The starting design was a 63-residue helical minibinder, modelled against the peptidoglycan L-alanyl-D-glutamate endopeptidase CwlK from Neisseriales.

Target sequence: MALHLSSRHESSEFIPKEYSHSSRIKLTLQEEQLVPPPPLPPEAFRDAINEQPRLSGADRDWSRLDPAFVQTVLRVMAKMEARGFPMTLLEGYRSAARQDALAGQATLVTKAKGGQSKHQYGLAVDLAPVRNGKVVISERDPWAMQAYVALGEEAGAASLTWGGNWSFKDYGHIERSGSLKQLLSANNKPTGR

Starting binder sequence: GLQAILDDYARRLAEDPPDDMEELEAVYQEHEAAAVEENGGVFPPDVEAEMLRIGEPYAAQPR

Predicted starting complex, target first:
Amino acid sequence: MALHLSSRHESSEFIPKEYSHSSRIKLTLQEEQLVPPPPLPPEAFRDAINEQPRLSGADRDWSRLDPAFVQTVLRVMAKMEARGFPMTLLEGYRSAARQDALAGQATLVTKAKGGQSKHQYGLAVDLAPVRNGKVVISERDPWAMQAYVALGEEAGAASLTWGGNWSFKDYGHIERSGSLKQLLSANNKPTGR
Amino acid sequence: GLQAILDDYARRLAEDPPDDMEELEAVYQEHEAAAVEENGGVFPPDVEAEMLRIGEPYAAQPR
């Protein structure tokens, strides 16, 4: 199936107001700032948290993430919704302390330390599809897996990295591409911008 | 052989832990390619399982 619909400009979404205000129309077409969705009610996450109890401590505050990254993620999520897979944020920002605590809880023999996750720099999110008002994270659910595969396609088209392509599969994870060393070094360099 | 590739993979991760998942994946793929070449073009499932086990402590958590 051709994927030409995934390349549609989000600025082409119809604005129902019919002011014919040329500056308003131009502003709408030129300023494509997406607003993060309101949080889902807590009951939407109940089954997901029962499956993965660590999600109860997850931060879902979009304002703690890199603003440019948020805009790219929101565009991906809008395309996902158009394909029949509305998505929600499972976890965004992750503090170094939370990362250390999670690394120390499981069967891990060594310590993945703070600073080793793009979540800690606001450059990664974990998303999940929503069906019938409930967050569905199970990889054994065929519909949820269809959503994750579509997420990989849309994230790749947006030049993001999808954790489903990793050998250590993380199907809900998308992040800004590039190694942390590369990204942090570029942020420290004077770019004239 | 295959055990030497597994030993090198474990040593490489321990001596220079990856800073993120992209670096971990790069190390994994390098050793996967070596194992595939050593095993006549097939990535053995038992080697894959062991590499996942060895690398898991270095993966970003949780999924």
């Amino acid at each position: 199936m051709a994927l030409h619909l995934s390349s549609r400009h989000e600025s082409s979404e119809f604005i129902p107001k019919e002011y014919s205000h040329s500056s308003r129309i131009k502003l709408t077409l030129q300023e494509e700032q997406l607003v993060p969705p309101p949080p889902l009610p807590p009951e939407a996450f109940r089954d997901a948290i029962n499956e993965q109890p660590r999600l109860s401590g997850a931060d879902r505050d979009w304002s703690r993430l890199d603003p440019a990254f948020v805009q790219t993620v929101l565009r991906v999520m809008a395309k996902m919704e158009a394909r029949g897979f509305p998505m929600t944020l499972l976890e965004g920002y992750r503090s170094a302390a939370r990362q250390d605590a999670l690394a120390g809880q499981a069967t891990l023999v060594t310590k993945a330390k703070g600073g080793q996750s793009k979540h800690q720099y606001g450059l990664a999110v974990d998303l999940a599809p929503v069906r019938n008002g409930k967050v569905v994270i199970s990889e054994r659910d065929p519909w949820a897996m269809q959503a994750y595969v579509a997420l990989g396609e849309e994230a790749g088209a947006a030049s993001l990295t999808w954790g489903g392509n990793w050998s250590f599969k993380d199907y809900g994870h998308i992040e800004r591409s590039g190694s942390l060393k590369q990204l942090l070094s570029a942020n420290n360099k004077p770019t004239g911008r | 052989g295959l055990q030497a590739i597994l030993d090198d993979y474990a040593r490489r991760l321990a001596e220079d832990p990856p800073d993120d998942m992209e670096e971990l994946e790069a190390v994994y793929q390098e050793h996967e390619a070596a194992a595939v070449e050593e095993n006549g073009g097939v990535f053995p499932p038992d080697v894959e399982a062991e590499m996942l086990r060895i690398g898991e402590p270095y993966a970003a958590q949780p999924r």

The structures and the direction of every binding change were computed, and none was confirmed by measurement.

Binder M21, L24, E25 and Y28 in helix 2, with L52 in helix 3, gathered around the target's W166–S167–F168 loop. Nearby, binder D19 and E22 formed salt bridges with target K181 and K118, respectively. At the binder's C-terminus, P62 rested on target L102 and R63 paired with target D170.

The predicted outcome of Y9W/E25T was a large loss of binding. In helix 1, Y9 had only grazed target F168, whereas E25 had lain against target W166 and hydrogen-bonded to the backbone and side chain of S167. Threonine may have been too short for those bonds, but the mutant could not be placed reliably, and neither change could be blamed alone.

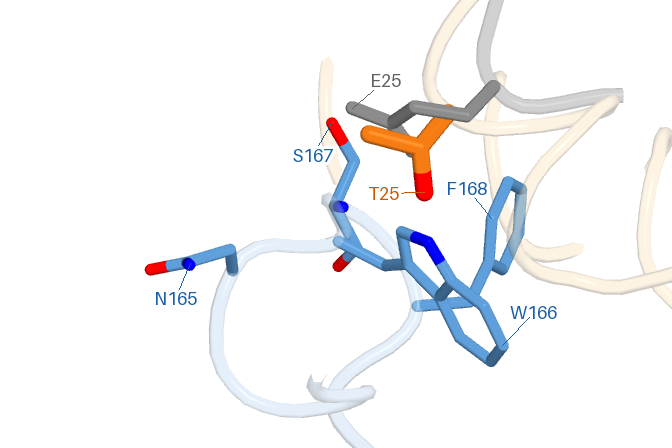
E25T laid onto the earlier pose, with the old side chain gray, the new one orange and target W166, S167 and F168 blue. Dashes in these pictures mark polar contacts in a single prediction; a bond that most other predictions lack is treated as absent in the text.

After E22Q, the binder showed about the same predicted affinity as the starting design. The neutral amide in helix 2 gave up the salt bridge to target K118 and a hydrogen bond to target T161. It also removed a negative charge near target E175 and bonded to the backbone of target S179, so gains and losses may have cancelled. The change was not kept.

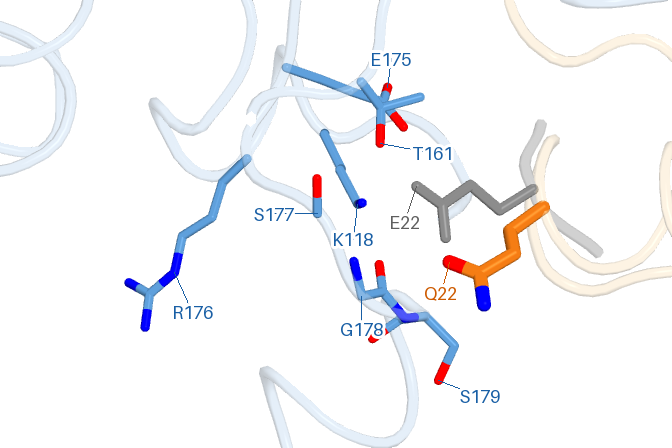
E22Q beside target K118, T161, E175 and S179.

Summary for A60E/R63K: a predicted improvement over the start. A60 in helix 3 had scarcely reached target Q99, but glutamate made a salt bridge to target R94 and a hydrogen bond to target S117, despite lying near target E175. K63 retained the pairing with target D170 and added D126. Better charge matching at either position could explain the gain, and both changes were carried forward.

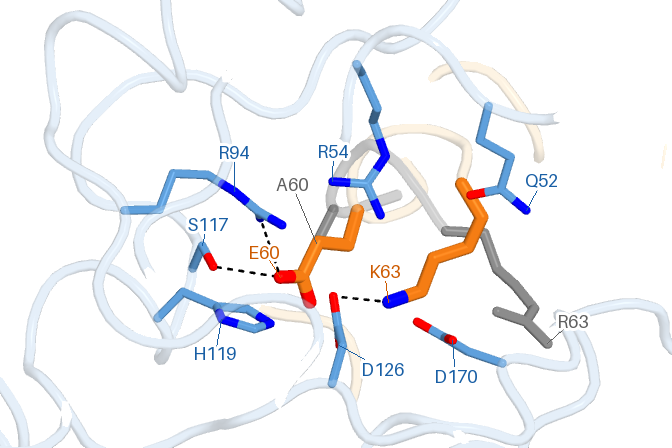
A60E/R63K with target R94, S117, D126 and D170.

Evaluated E25D. This mutant was predicted to bind more weakly than the best design so far. Aspartate kept the bond to the backbone of target S167 but lost the side-chain bond and packing there, while binder Y28 lost contact with target F168. Since the charge was unchanged, glutamate's extra reach seemed to matter.

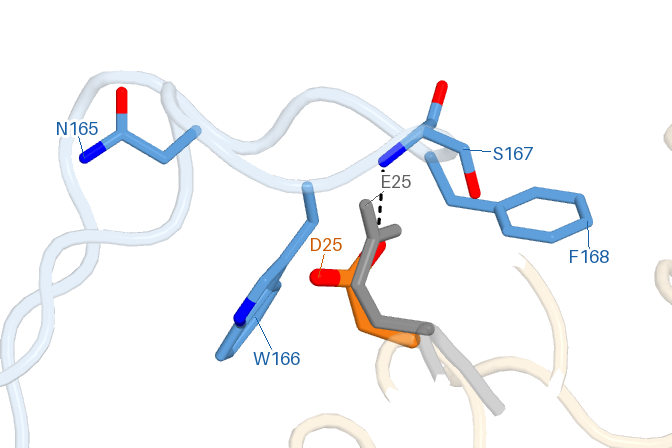
E25D against target W166, S167 and F168.

The computed outcome of E22D/Q61L was a gain in binding. D22 lost the contacts with target K118 and G178 while remaining near the like charge of E175. In helix 3, Q61 had touched target R94 and L102, and leucine retained only L102. These contacts did not explain the gain, but the double mutant became the best design so far.

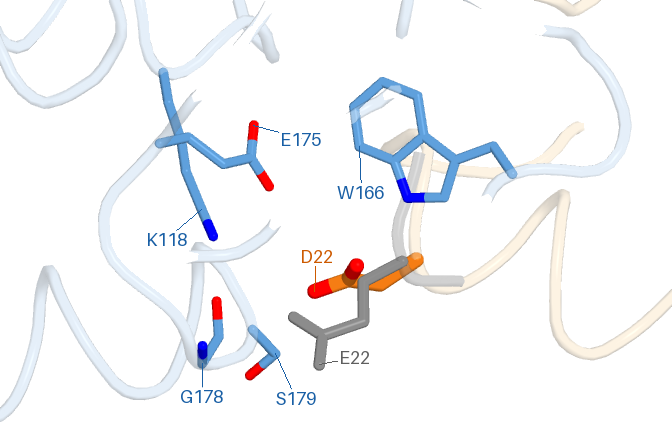
E22D near target K118, E175 and G178.

After Y58Q, predicted affinity fell far below that of the best design so far. Y58 in helix 3 had held no persistent target contact in that design, and the mutant gave no dependable pose. The ring may have supported the binder's own structure, although the contacts left the cause open.

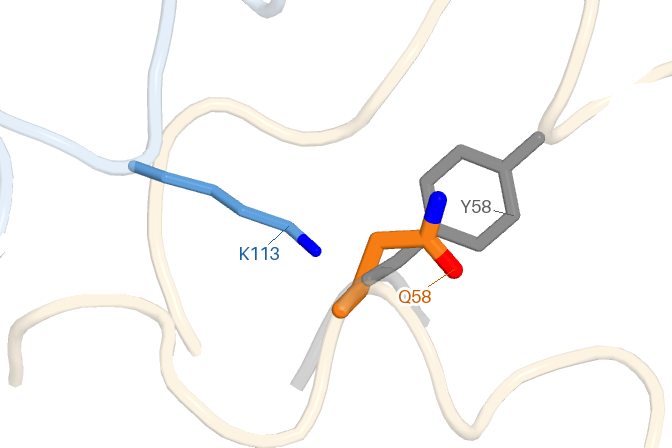
Y58Q superimposed on the earlier pose, with target K113.

Summary for L52G/A59I: a large predicted setback. Both helix 3 residues had rested against target F168, with L52 also meeting target S167. No trustworthy pose emerged. Glycine could have removed packing and loosened the helix, or the branched isoleucine could have crowded the target's ring.

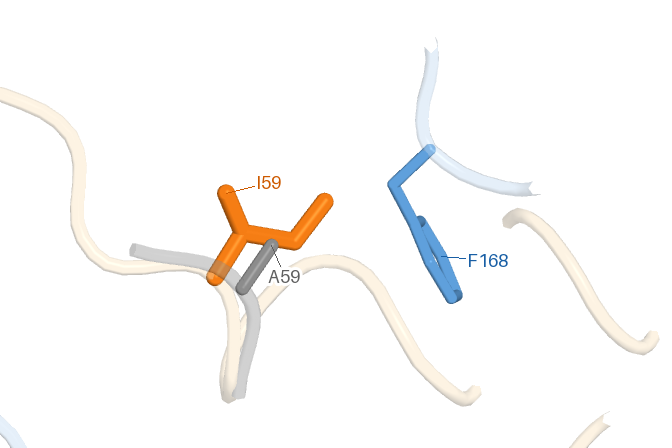
A59I placed on the earlier pose beside target F168.

Evaluated M21D/Y28S. This mutant was expected to bind far more weakly than the best design so far, and its placement was uncertain. M21 had covered target W166, and Y28 had leaned on target S167 and F168. Smaller polar side chains probably left this aromatic patch poorly covered, though their separate effects were unknown.

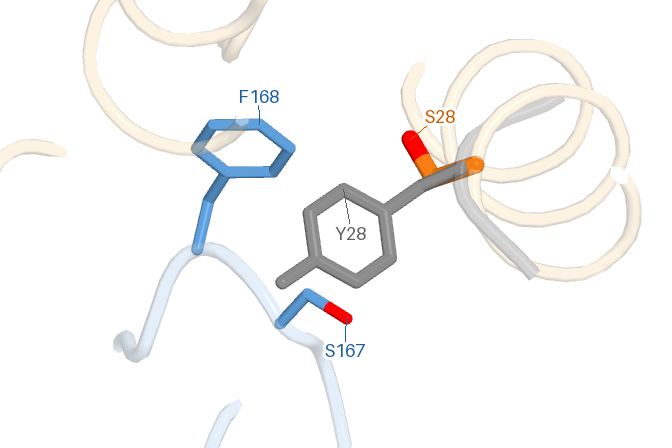
Y28S overlaid on the earlier pose, with target S167 and F168.

The modelled outcome of M51W was a large loss of binding. M51 in helix 3 had only brushed target F168, and the mutant had no reliable pose. So light a contact hardly explained the loss, but the bulky indole may have disturbed packing within the binder.

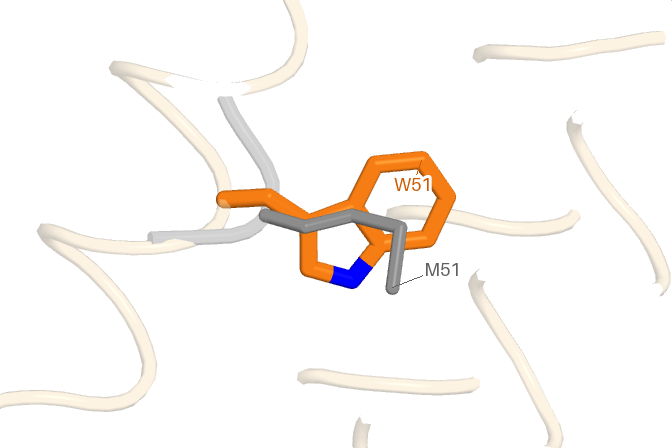
M51W, with no target residue near enough to be drawn.

After P62L, the binder showed a large predicted gain in affinity over the best design so far. Proline at the end of helix 3 had by then only skimmed target A103, whereas leucine settled against target G115 and Q116 in a shifted pose. Binder P57 gained contact with target T107, and the K63 backbone bonded to target R94. Binder E60 left target R94 and S117 for A103. Both the larger side chain and release from proline's backbone constraint may have helped. P62L was carried forward.

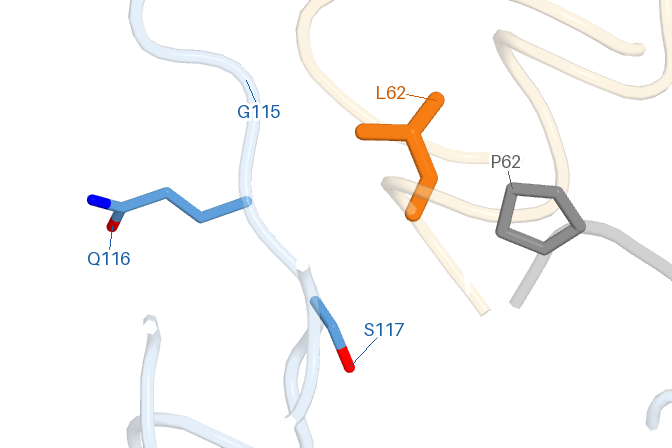
P62L with target G115, Q116 and S117, the old binder laid onto the new pose.

Summary for K63H: a large setback in predicted binding. K63 had hydrogen-bonded to the backbones of target F168 and K169, while its own backbone engaged target R94, Q99 and S117. Histidine touched target W166 and bonded to D170, but lost the bonds to F168, K169 and Q99. Binder D20 also lost its bond to target L180. A short, mostly neutral ring seemed a poor substitute for lysine's flexible chain and charged tip.

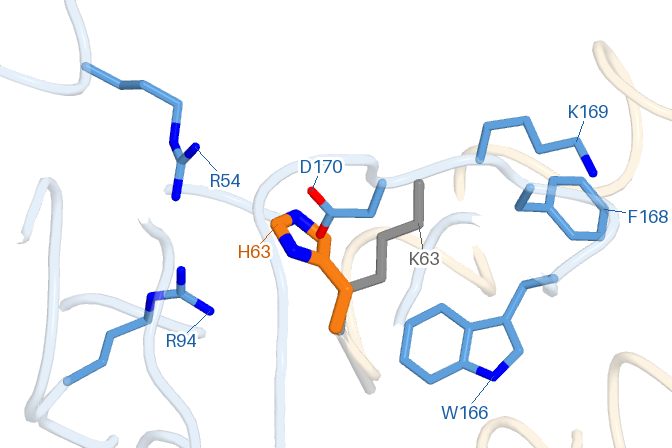
K63H among target R94, W166, F168, K169 and D170.

Evaluated L61N. This mutant was predicted to bind about as strongly as the best design so far. L61 had made only glancing contacts, including target Q99 and A103. Asparagine met target A112, while binder P57 and E60 lost their packing against target T107 and A103. Leucine appeared dispensable, but stayed in the design.

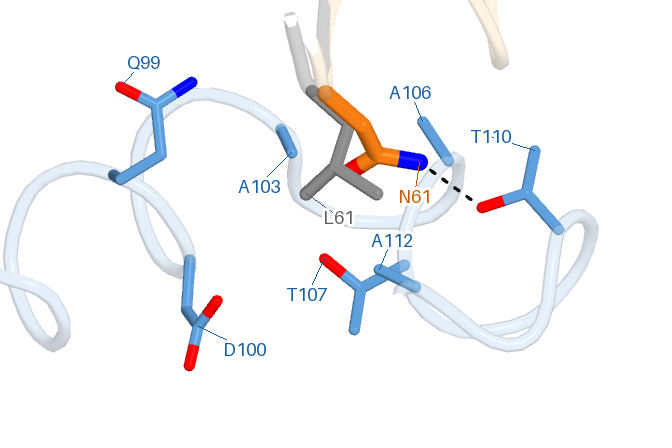
L61N near target Q99, A103, T107 and A112.

The predicted outcome of E25I/L61Q was a loss of binding. Isoleucine still touched target W166 but could not reproduce glutamate's hydrogen bonds to target S167. Q61 gained packing against target A103 and a backbone bond to target Q99, while binder D20, P57 and E60 each lost contacts. Given the E25D result, position 25 was the likelier cause, though not an isolated one.

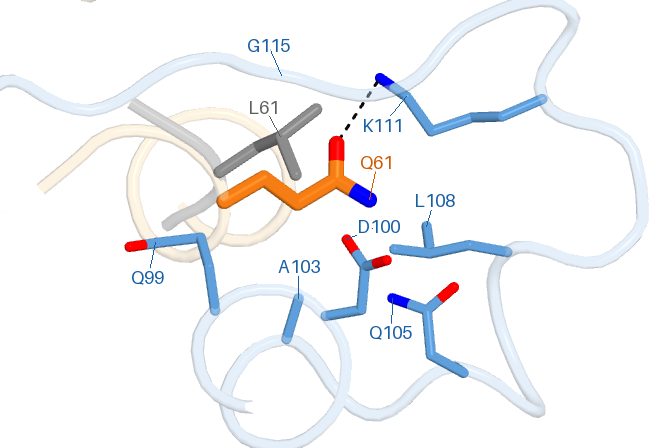
L61Q beside target Q99, D100 and A103.

After P57L/E60Y, computed affinity was lower than for the best design so far. L57 in helix 3 lost proline's contact with target T107. Y60 traded glutamate's contacts with target Q99 and A103 for packing against target R54, L102 and A106 and a hydrogen bond to Q105. Target Q99 now bonded to the backbone of binder L61 and released K63. The new aromatic contacts apparently did not offset this rearrangement.

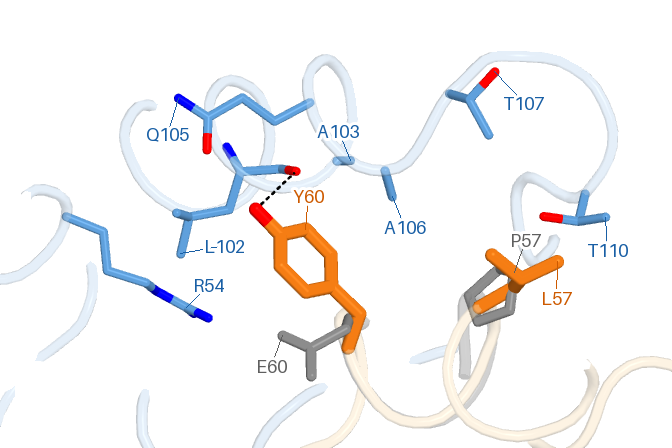
P57L/E60Y with target R54, L102, Q105, A106 and T107.

Summary for L61P/R63K's reversal, that is L61P/K63R: a predicted setback. P61 gained packing against target A103 and a backbone bond to target Q99, while R63 lacked lysine's bonds to target K169 and Q99. Binder E60 gained a salt bridge to target R54, but both it and P57 lost packing. Arginine's broader tip may have fitted less well, or proline may have strained the helix.

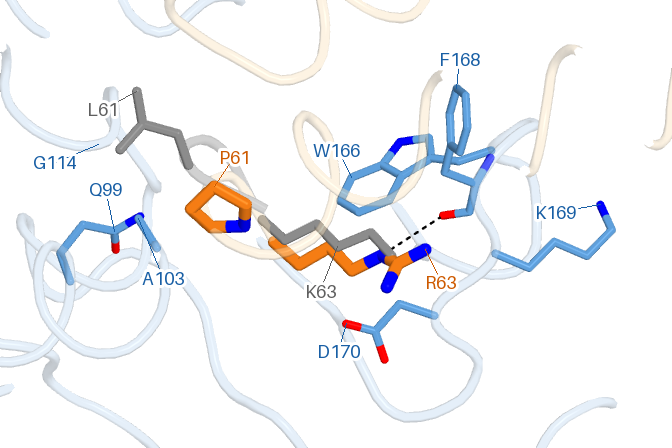
L61P/K63R with target Q99, A103, F168, K169 and D170.

The best design overall carried E22D/A60E/Q61L/P62L/R63K. It had a confidently modelled interface and was predicted to bind far better than the start.

Final binder sequence: GLQAILDDYARRLAEDPPDDMDELEAVYQEHEAAAVEENGGVFPPDVEAEMLRIGEPYAELLK

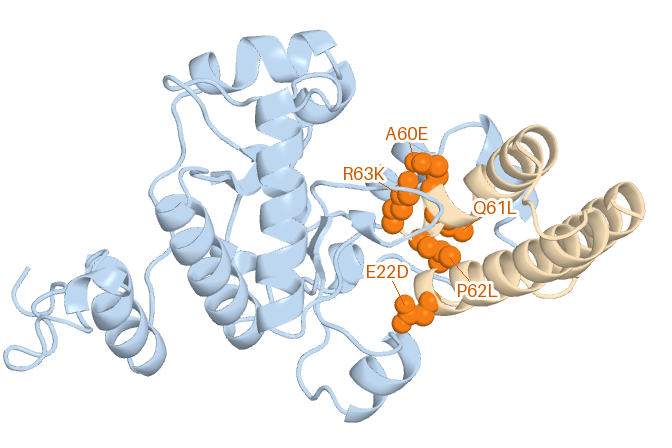
The final complex, with the target pale blue, the binder pale orange and side chains differing from the start as orange spheres.

The predictions favored a binder that surrounded target W166 and F168 with nonpolar and aromatic side chains, supplied by M21, L24, Y28, L52 and a small A59. They preferred glutamate at binder position 25, long enough to bond with both parts of target S167. At the C-terminus they favored leucine at 62 against target G115 and Q116, and lysine at 63 reaching the backbones of target F168 and K169. Binder P57, Y58 and E60 extended the final interface over target T107, T110 and A103, while binder positions 22 and 61 tolerated some variation. The predictions argued against shortening E25, putting small polar residues against the aromatic patch, tryptophan at 51, glutamine at 58 and histidine at 63.